# Nanobody substitutions against a human thioesterase domain

The target was a HotDog ACOT-type domain of human acetyl-coenzyme A thioesterase, an enzyme that hydrolyses acetyl-CoA.

Target sequence: APGEVVMSQAIQPAHATARGELSAGQLLKWIDTTACLAAEKHAGVSCVTASVDDIQFEETARVGQVITIKAKVTRAFSTSMEISIKVMVQDMLTGIEKLVSVAFSTFVAKPVG

Starting nanobody (VHH): QVQLQESGGGLVQPGGSLRLSCAASGFTFSDINMYWVRQAPEKGLEWVSTIYVRIDEIYYKESVKGRFTVSRDNAKNTLYLQMNSLKPEDAAQYYCATRDKYGYRNNYDYRGQGTQVTVSS

Computed backbone of the complex, before any changes:
């Protein structure tokens, strides 16, 4: 979709807990990265994360699956913007997608010096 | 106090339909994500559907897509689950649920007492 940034990752053991599940920390890193790209694409300048809020975790993702993160600007203000983030996981053998997370984050455009 | 009360369950034949209601109070209904979950005897909670209000999207468990429809009436603080083409595997105690702020799979801060759906010939 226009204005949307999409990032896909194959989940590797380094991304997972000892039980083979995608760690929350790694997922949060990918969420922030994708959201920042959407904010910067909108603003045309570097942006920084101001807050992460309203995050919900649903299905877990595991090693061997592919996670897809979609981020888009949902509201824009003078120097800040709200980004919505949706995370899906797909089982490559069946093609079935499941919802992993929905989150919102606020980014602020950095002053141009 | 958050209160949720489900109703509308009953006995239907395979292929039949039911509409469940979830009356809610104690929070700003229009601002909060709502969940439908179910539990069959001797089974864990199973997620059925979620309405995410901030992105205006509804997600369904794969096995119920096309058969179940979630809606809400914000004036009545009521969440609905329209269940069509019911199958024996849909038989369960159905709950509406919500989270205060944080959540993870099969963890909900509030849910009602549930309403029973039975599918049999």

Numbering was sequential along each chain and followed no antibody scheme. The target's site lay mostly on strands, combining an acidic cluster (Asp53, Asp54, Glu82) with Lys86 and a hydrophobic patch (Leu99, Val102, Phe104). A strand bearing Gln56 and Phe57 led into a loop of Glu58, Glu59 and Thr60. The binder met this site mainly through its CDR2 and CDR3 loops.

All structures and binding effects were computed, not measured. Each design was compared with its parent, the best binder up to that point.

## 1. Tyr52→Trp

In silico, Tyr52→Trp lowered affinity for the target. In the parent, this CDR2 tyrosine lay against target Gln56, Glu58, Leu99 and Val102 and hydrogen-bonded to Glu58. The variant could not be placed reliably, but a larger ring lacking the hydroxyl plausibly fitted less well. Tyrosine stayed.

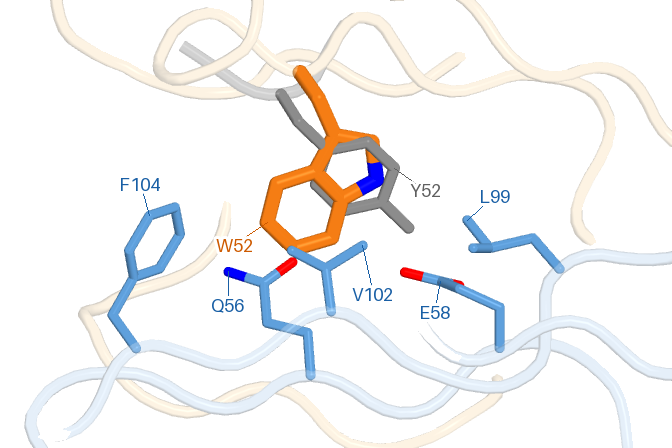
Tyr52→Trp near target Gln56, Glu58, Leu99 and Val102, with the old side chain gray, the new one orange and target residues blue. Only one of the repeated predictions is pictured each time, with dashes for its possible hydrogen bonds; some don't hold up in repeat predictions, and the text doesn't count them.

## 2. Arg54→Met

Arg54→Met, applied to CDR2, yielded a binder predicted to be looser, and was dropped. The arginine had formed salt bridges with target Asp53, Asp54 and Glu82 while resting on Phe104. No dependable model of the new contacts emerged, though losing a positive charge beside the acidic cluster was a likely cost.

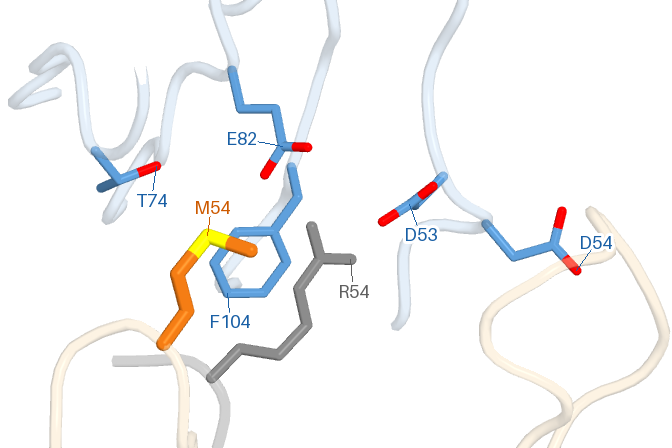
Arg54→Met beside target Asp53, Asp54, Glu82 and Phe104.

## 3. Lys101→Tyr

Modelling Lys101→Tyr suggested poorer binding, so lysine remained. This CDR3 residue had hydrogen-bonded to target Gln56 through its backbone, which tyrosine could in principle also do. With the variant's placement uncertain, the contacts did not explain the decline.

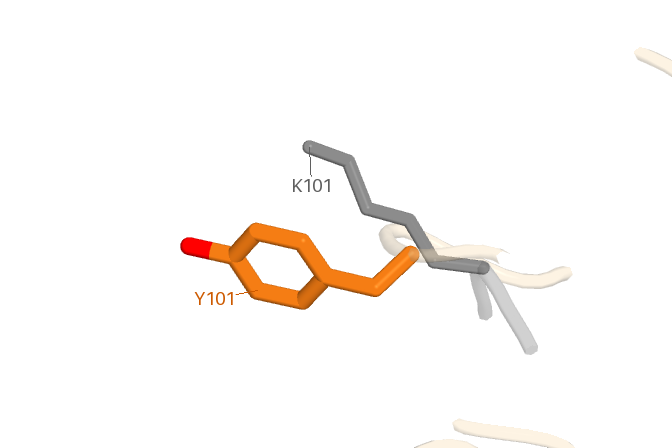
Lys101→Tyr, with no target residue near enough to draw.

## 4. Arg54→Ile

Arg54→Ile was computed to be a probable impairment and was set aside. Its binding geometry was unresolved. Like methionine, isoleucine was hydrophobic enough to suit target Phe104 but could form no salt bridges, which again pointed to a need for charge.

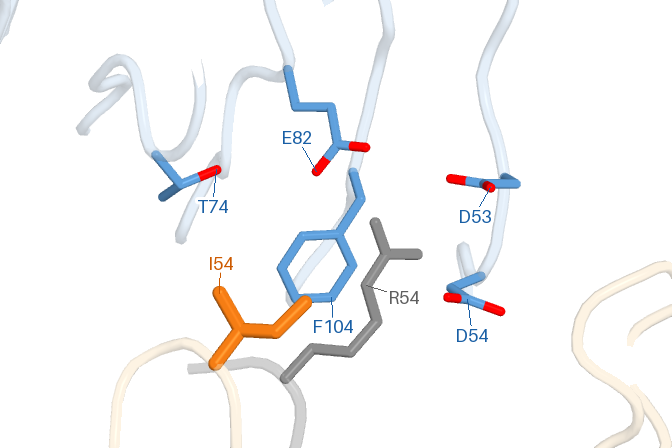
Arg54→Ile beside target Asp53, Asp54, Glu82 and Phe104.

## 5. Ile55→Leu

Predicted affinity for the Ile55→Leu variant stayed about the same. The binder's Ile55, in CDR2, had touched target Phe104. An equally sized hydrophobic side chain might have served as well, but there was no trustworthy pose to confirm this. The parent was retained.

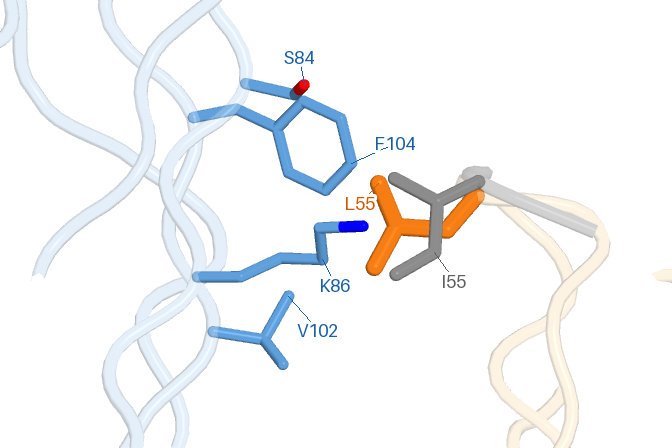
Binder Ile55→Leu near target Ser84, Lys86, Val102 and Phe104.

## 6. Gly103→Val

Introducing Gly103→Val into CDR3 lowered predicted affinity, and glycine was kept. Its backbone had hydrogen-bonded to the backbone of target Phe57. The new complex was too uncertain to interpret, but a branched side chain may have crowded this close approach or disfavoured the loop shape it required.

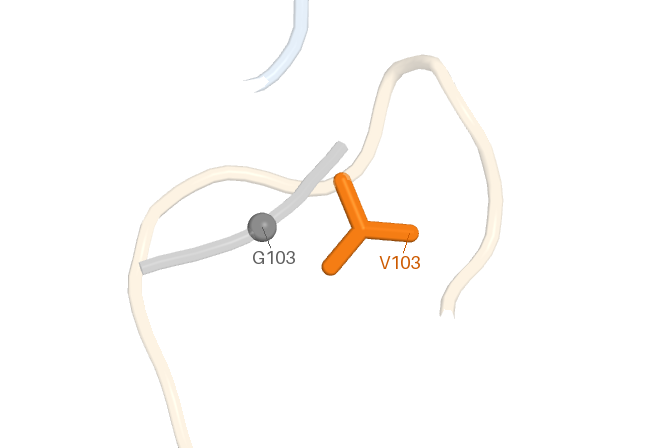
Gly103→Val, with the old binder laid onto the new pose and no target residue near enough to draw.

## 7. Arg105→Pro

In silico, Arg105→Pro raised affinity, and this design became the parent. The CDR3 arginine had made backbone hydrogen bonds with target Phe57 and Glu58, a salt bridge with Glu59 and a hydrogen bond to Thr60, besides lying against both glutamates. Proline simply nestled against Phe57 and Glu58.

Elsewhere, binder Trp47 gained contact with target Glu59, binder Lys101 met target Asp54, and the backbone of binder Asp100 bonded to target Gln56. Proline restricts backbone motion, so it may have favoured a loop shape worth more than the polar contacts surrendered.

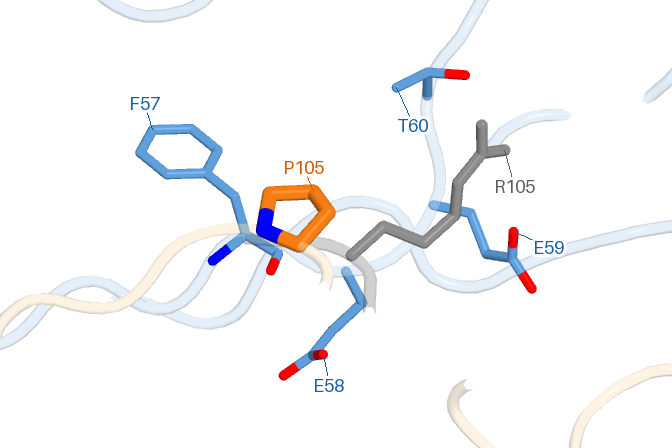
Arg105→Pro beside target Phe57, Glu58, Glu59 and Thr60.

## 8. Asn106→Gly

Asn106→Gly, applied to this parent, yielded a binder predicted to be far tighter, and was carried forward. Neither residue at this CDR3 position touched the target consistently. However, binder Tyr35 and Trp47 gained packing against target Glu58, and Trp47 also reached target Leu99.

Hydrogen bonds from binder Tyr35 to target Gln56 and binder Tyr59 to target Lys86 disappeared, as did contact between binder Ile55 and target Val102. The benefit seemed indirect: glycine may have allowed a turn beside Pro105 that seated the binder better.

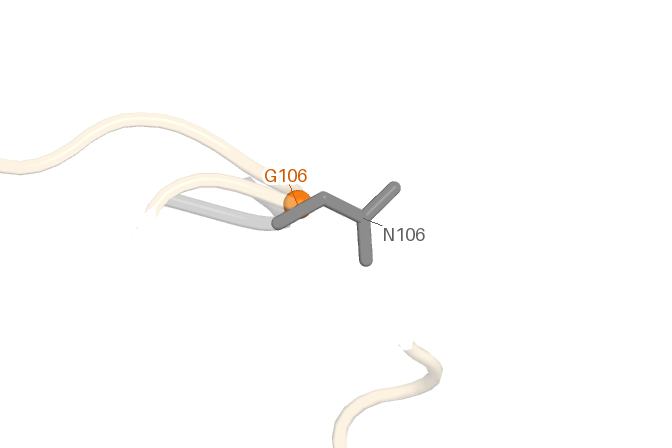
Asn106→Gly, with no target residue near enough to draw.

## 9. Lys101→Tyr

Modelling Lys101→Tyr on the parent carrying Arg105→Pro/Asn106→Gly suggested essentially unchanged binding, and lysine stayed. Tyrosine preserved the backbone hydrogen bonds to target Ile55 and Gln56 but gave up packing against Asp54. Among other shifts, binder Tyr59 regained its bond to target Lys86. The same substitution had been unfavourable in design 3, so its effect apparently depended on the surrounding loop.

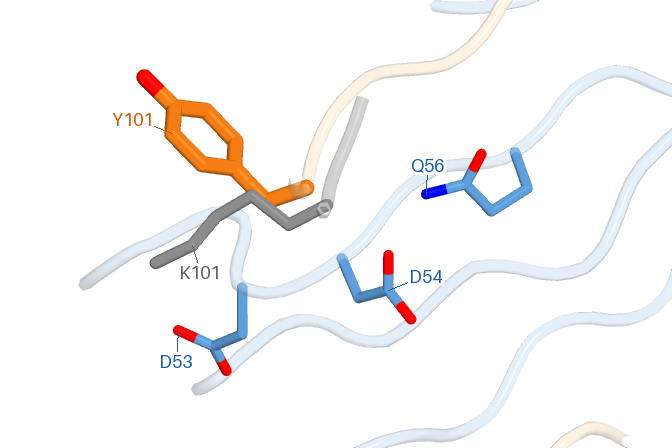
Lys101→Tyr near target Asp53, Asp54 and Gln56.

## 10. Arg54→Phe

Arg54→Phe was computed to be a large impairment and was rejected. Phenylalanine kept contact with target Phe104 and added packing against Asp54, but the salt bridge to Glu82 vanished. Binder Tyr35 and Trp47 also lost their packing against target Glu58. Methionine, isoleucine and phenylalanine all suggested that hydrophobic bulk could not replace arginine's charge.

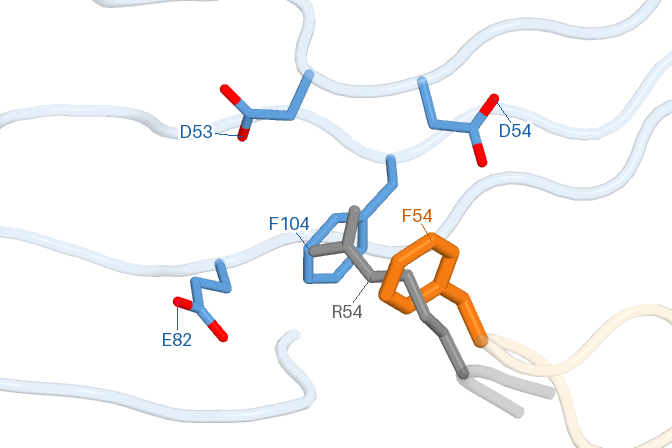
Arg54→Phe beside target Asp53, Asp54, Glu82 and Phe104.

## 11. Pro105→Arg

Predicted affinity for the Pro105→Arg variant went down sharply, so proline remained. Restoring arginine recovered the salt bridge to target Glu59 and the backbone bond to Phe57. Yet packing against Phe57 was lost, and target Glu58 lost its hydrogen bond from binder Tyr35 and its packing with binder Tyr35 and Trp47. The recovered salt bridge apparently could not offset a poorer fit nearby.

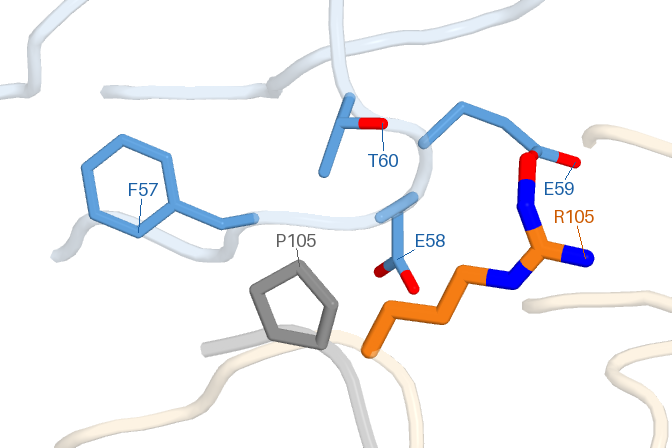
Pro105→Arg beside target Phe57, Glu58, Glu59 and Thr60.

## 12. Thr50→Tyr

Introducing Thr50→Tyr into CDR2 greatly lowered predicted affinity. Threonine had only grazed target Glu58, whereas tyrosine hydrogen-bonded to it and pressed against both Glu58 and Leu99. Meanwhile, binder Tyr52 lost its own bond to Glu58 and its contact with Leu99, and binder Tyr35 lost packing against Glu58. The new ring probably displaced neighbours that were already well placed. Threonine was kept.

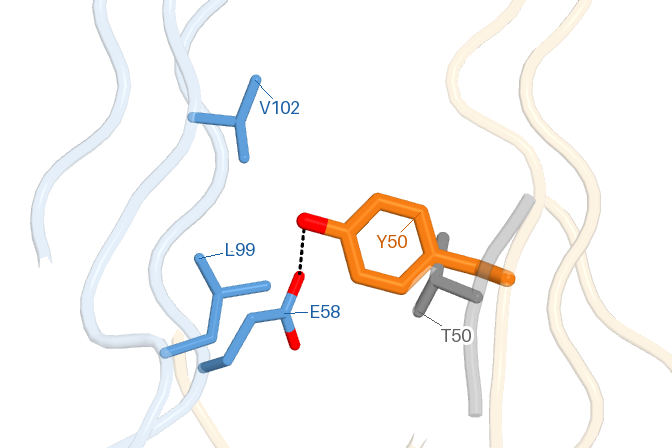
Thr50→Tyr near target Glu58, Leu99 and Val102.

## 13. Lys101→Arg

In silico, Lys101→Arg left affinity about the same, and the parent stood. Arginine, like tyrosine in design 9, maintained the backbone bonds to target Ile55 and Gln56 while losing contact with Asp54. In this parent, the position seemed to contribute mainly through its backbone.

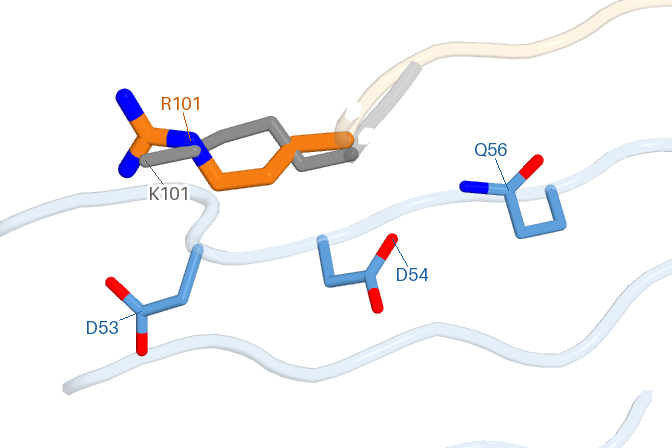
Lys101→Arg near target Asp53, Asp54 and Gln56.

## 14. Asp109→Pro

Asp109→Pro, applied to CDR3, yielded a binder predicted to be tighter, which became the parent. Neither residue made lasting contact with the target. At target Gln56, a hydrogen bond from binder Tyr35 returned and packing by binder Arg99 was lost. These small shifts did not clearly explain the gain. Proline may have steadied the loop, or removing a negative charge may have helped near an acidic site.

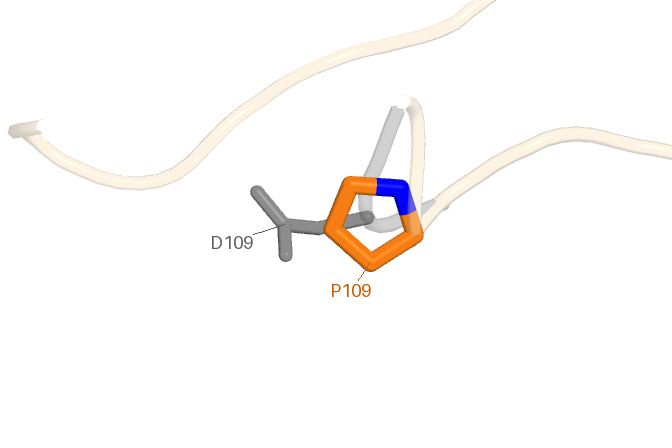
Asp109→Pro, with no target residue near enough to draw.

## 15. Arg99→Tyr

Modelling Arg99→Tyr suggested far poorer binding, and arginine was retained. This CDR3 residue had hydrogen-bonded to target Gln56 and the backbone of Phe57, and formed a salt bridge with Glu58. The variant gave no reliable complex. A neutral ring with one hydroxyl probably could not reproduce the network of a charged guanidinium group.

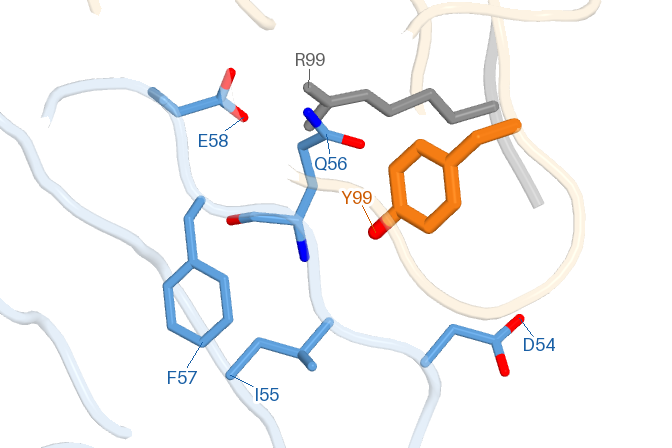
Arg99→Tyr near target Gln56, Phe57 and Glu58.

## The resulting binder

The best design carried Arg105→Pro/Asn106→Gly/Asp109→Pro, all in CDR3. It was predicted to bind far better than the starting nanobody, and its interface was modelled with confidence.

Final sequence: QVQLQESGGGLVQPGGSLRLSCAASGFTFSDINMYWVRQAPEKGLEWVSTIYVRIDEIYYKESVKGRFTVSRDNAKNTLYLQMNSLKPEDAAQYYCATRDKYGYPGNYPYRGQGTQVTVSS

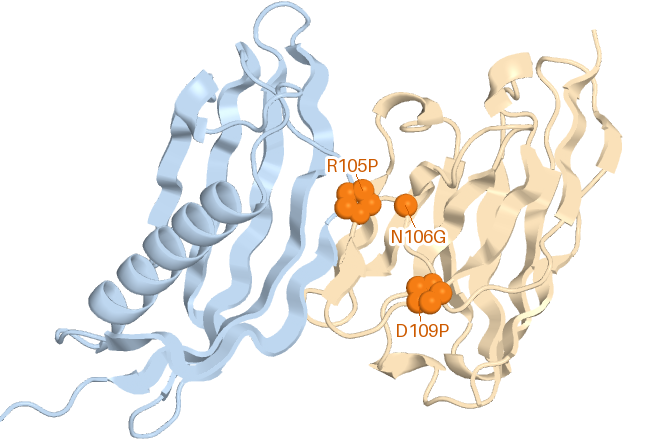
The whole final complex, with the target pale blue, the binder pale orange and side chains that differ from the start as orange spheres.

## What this target wanted from a binder

The predictions favoured arginine at binder positions 54 and 99, paired with target Glu82 and Glu58 respectively. They also favoured aromatic packing around target Glu58 and Leu99, supplied by binder Tyr35, Trp47 and Tyr52, although only Tyr52 was varied. A small residue at position 50 appeared to leave that group room, while position 55 seemed to accept isoleucine or leucine.

In CDR3, the backbones of residues 101 and 103 bonded to the target strand from Ile55 to Phe57. Glycine was preferred to valine at 103, whereas 101 tolerated tyrosine or arginine once Pro105 and Gly106 were present. The predicted gains came from Pro105, Gly106 and Pro109, plausibly through loop shape.

The predictions argued against replacing either anchoring arginine with a hydrophobic or aromatic residue, adding bulk at positions 50, 52 or 103, and restoring arginine at 105. New contacts at one position were a poor guide when neighbouring residues lost theirs.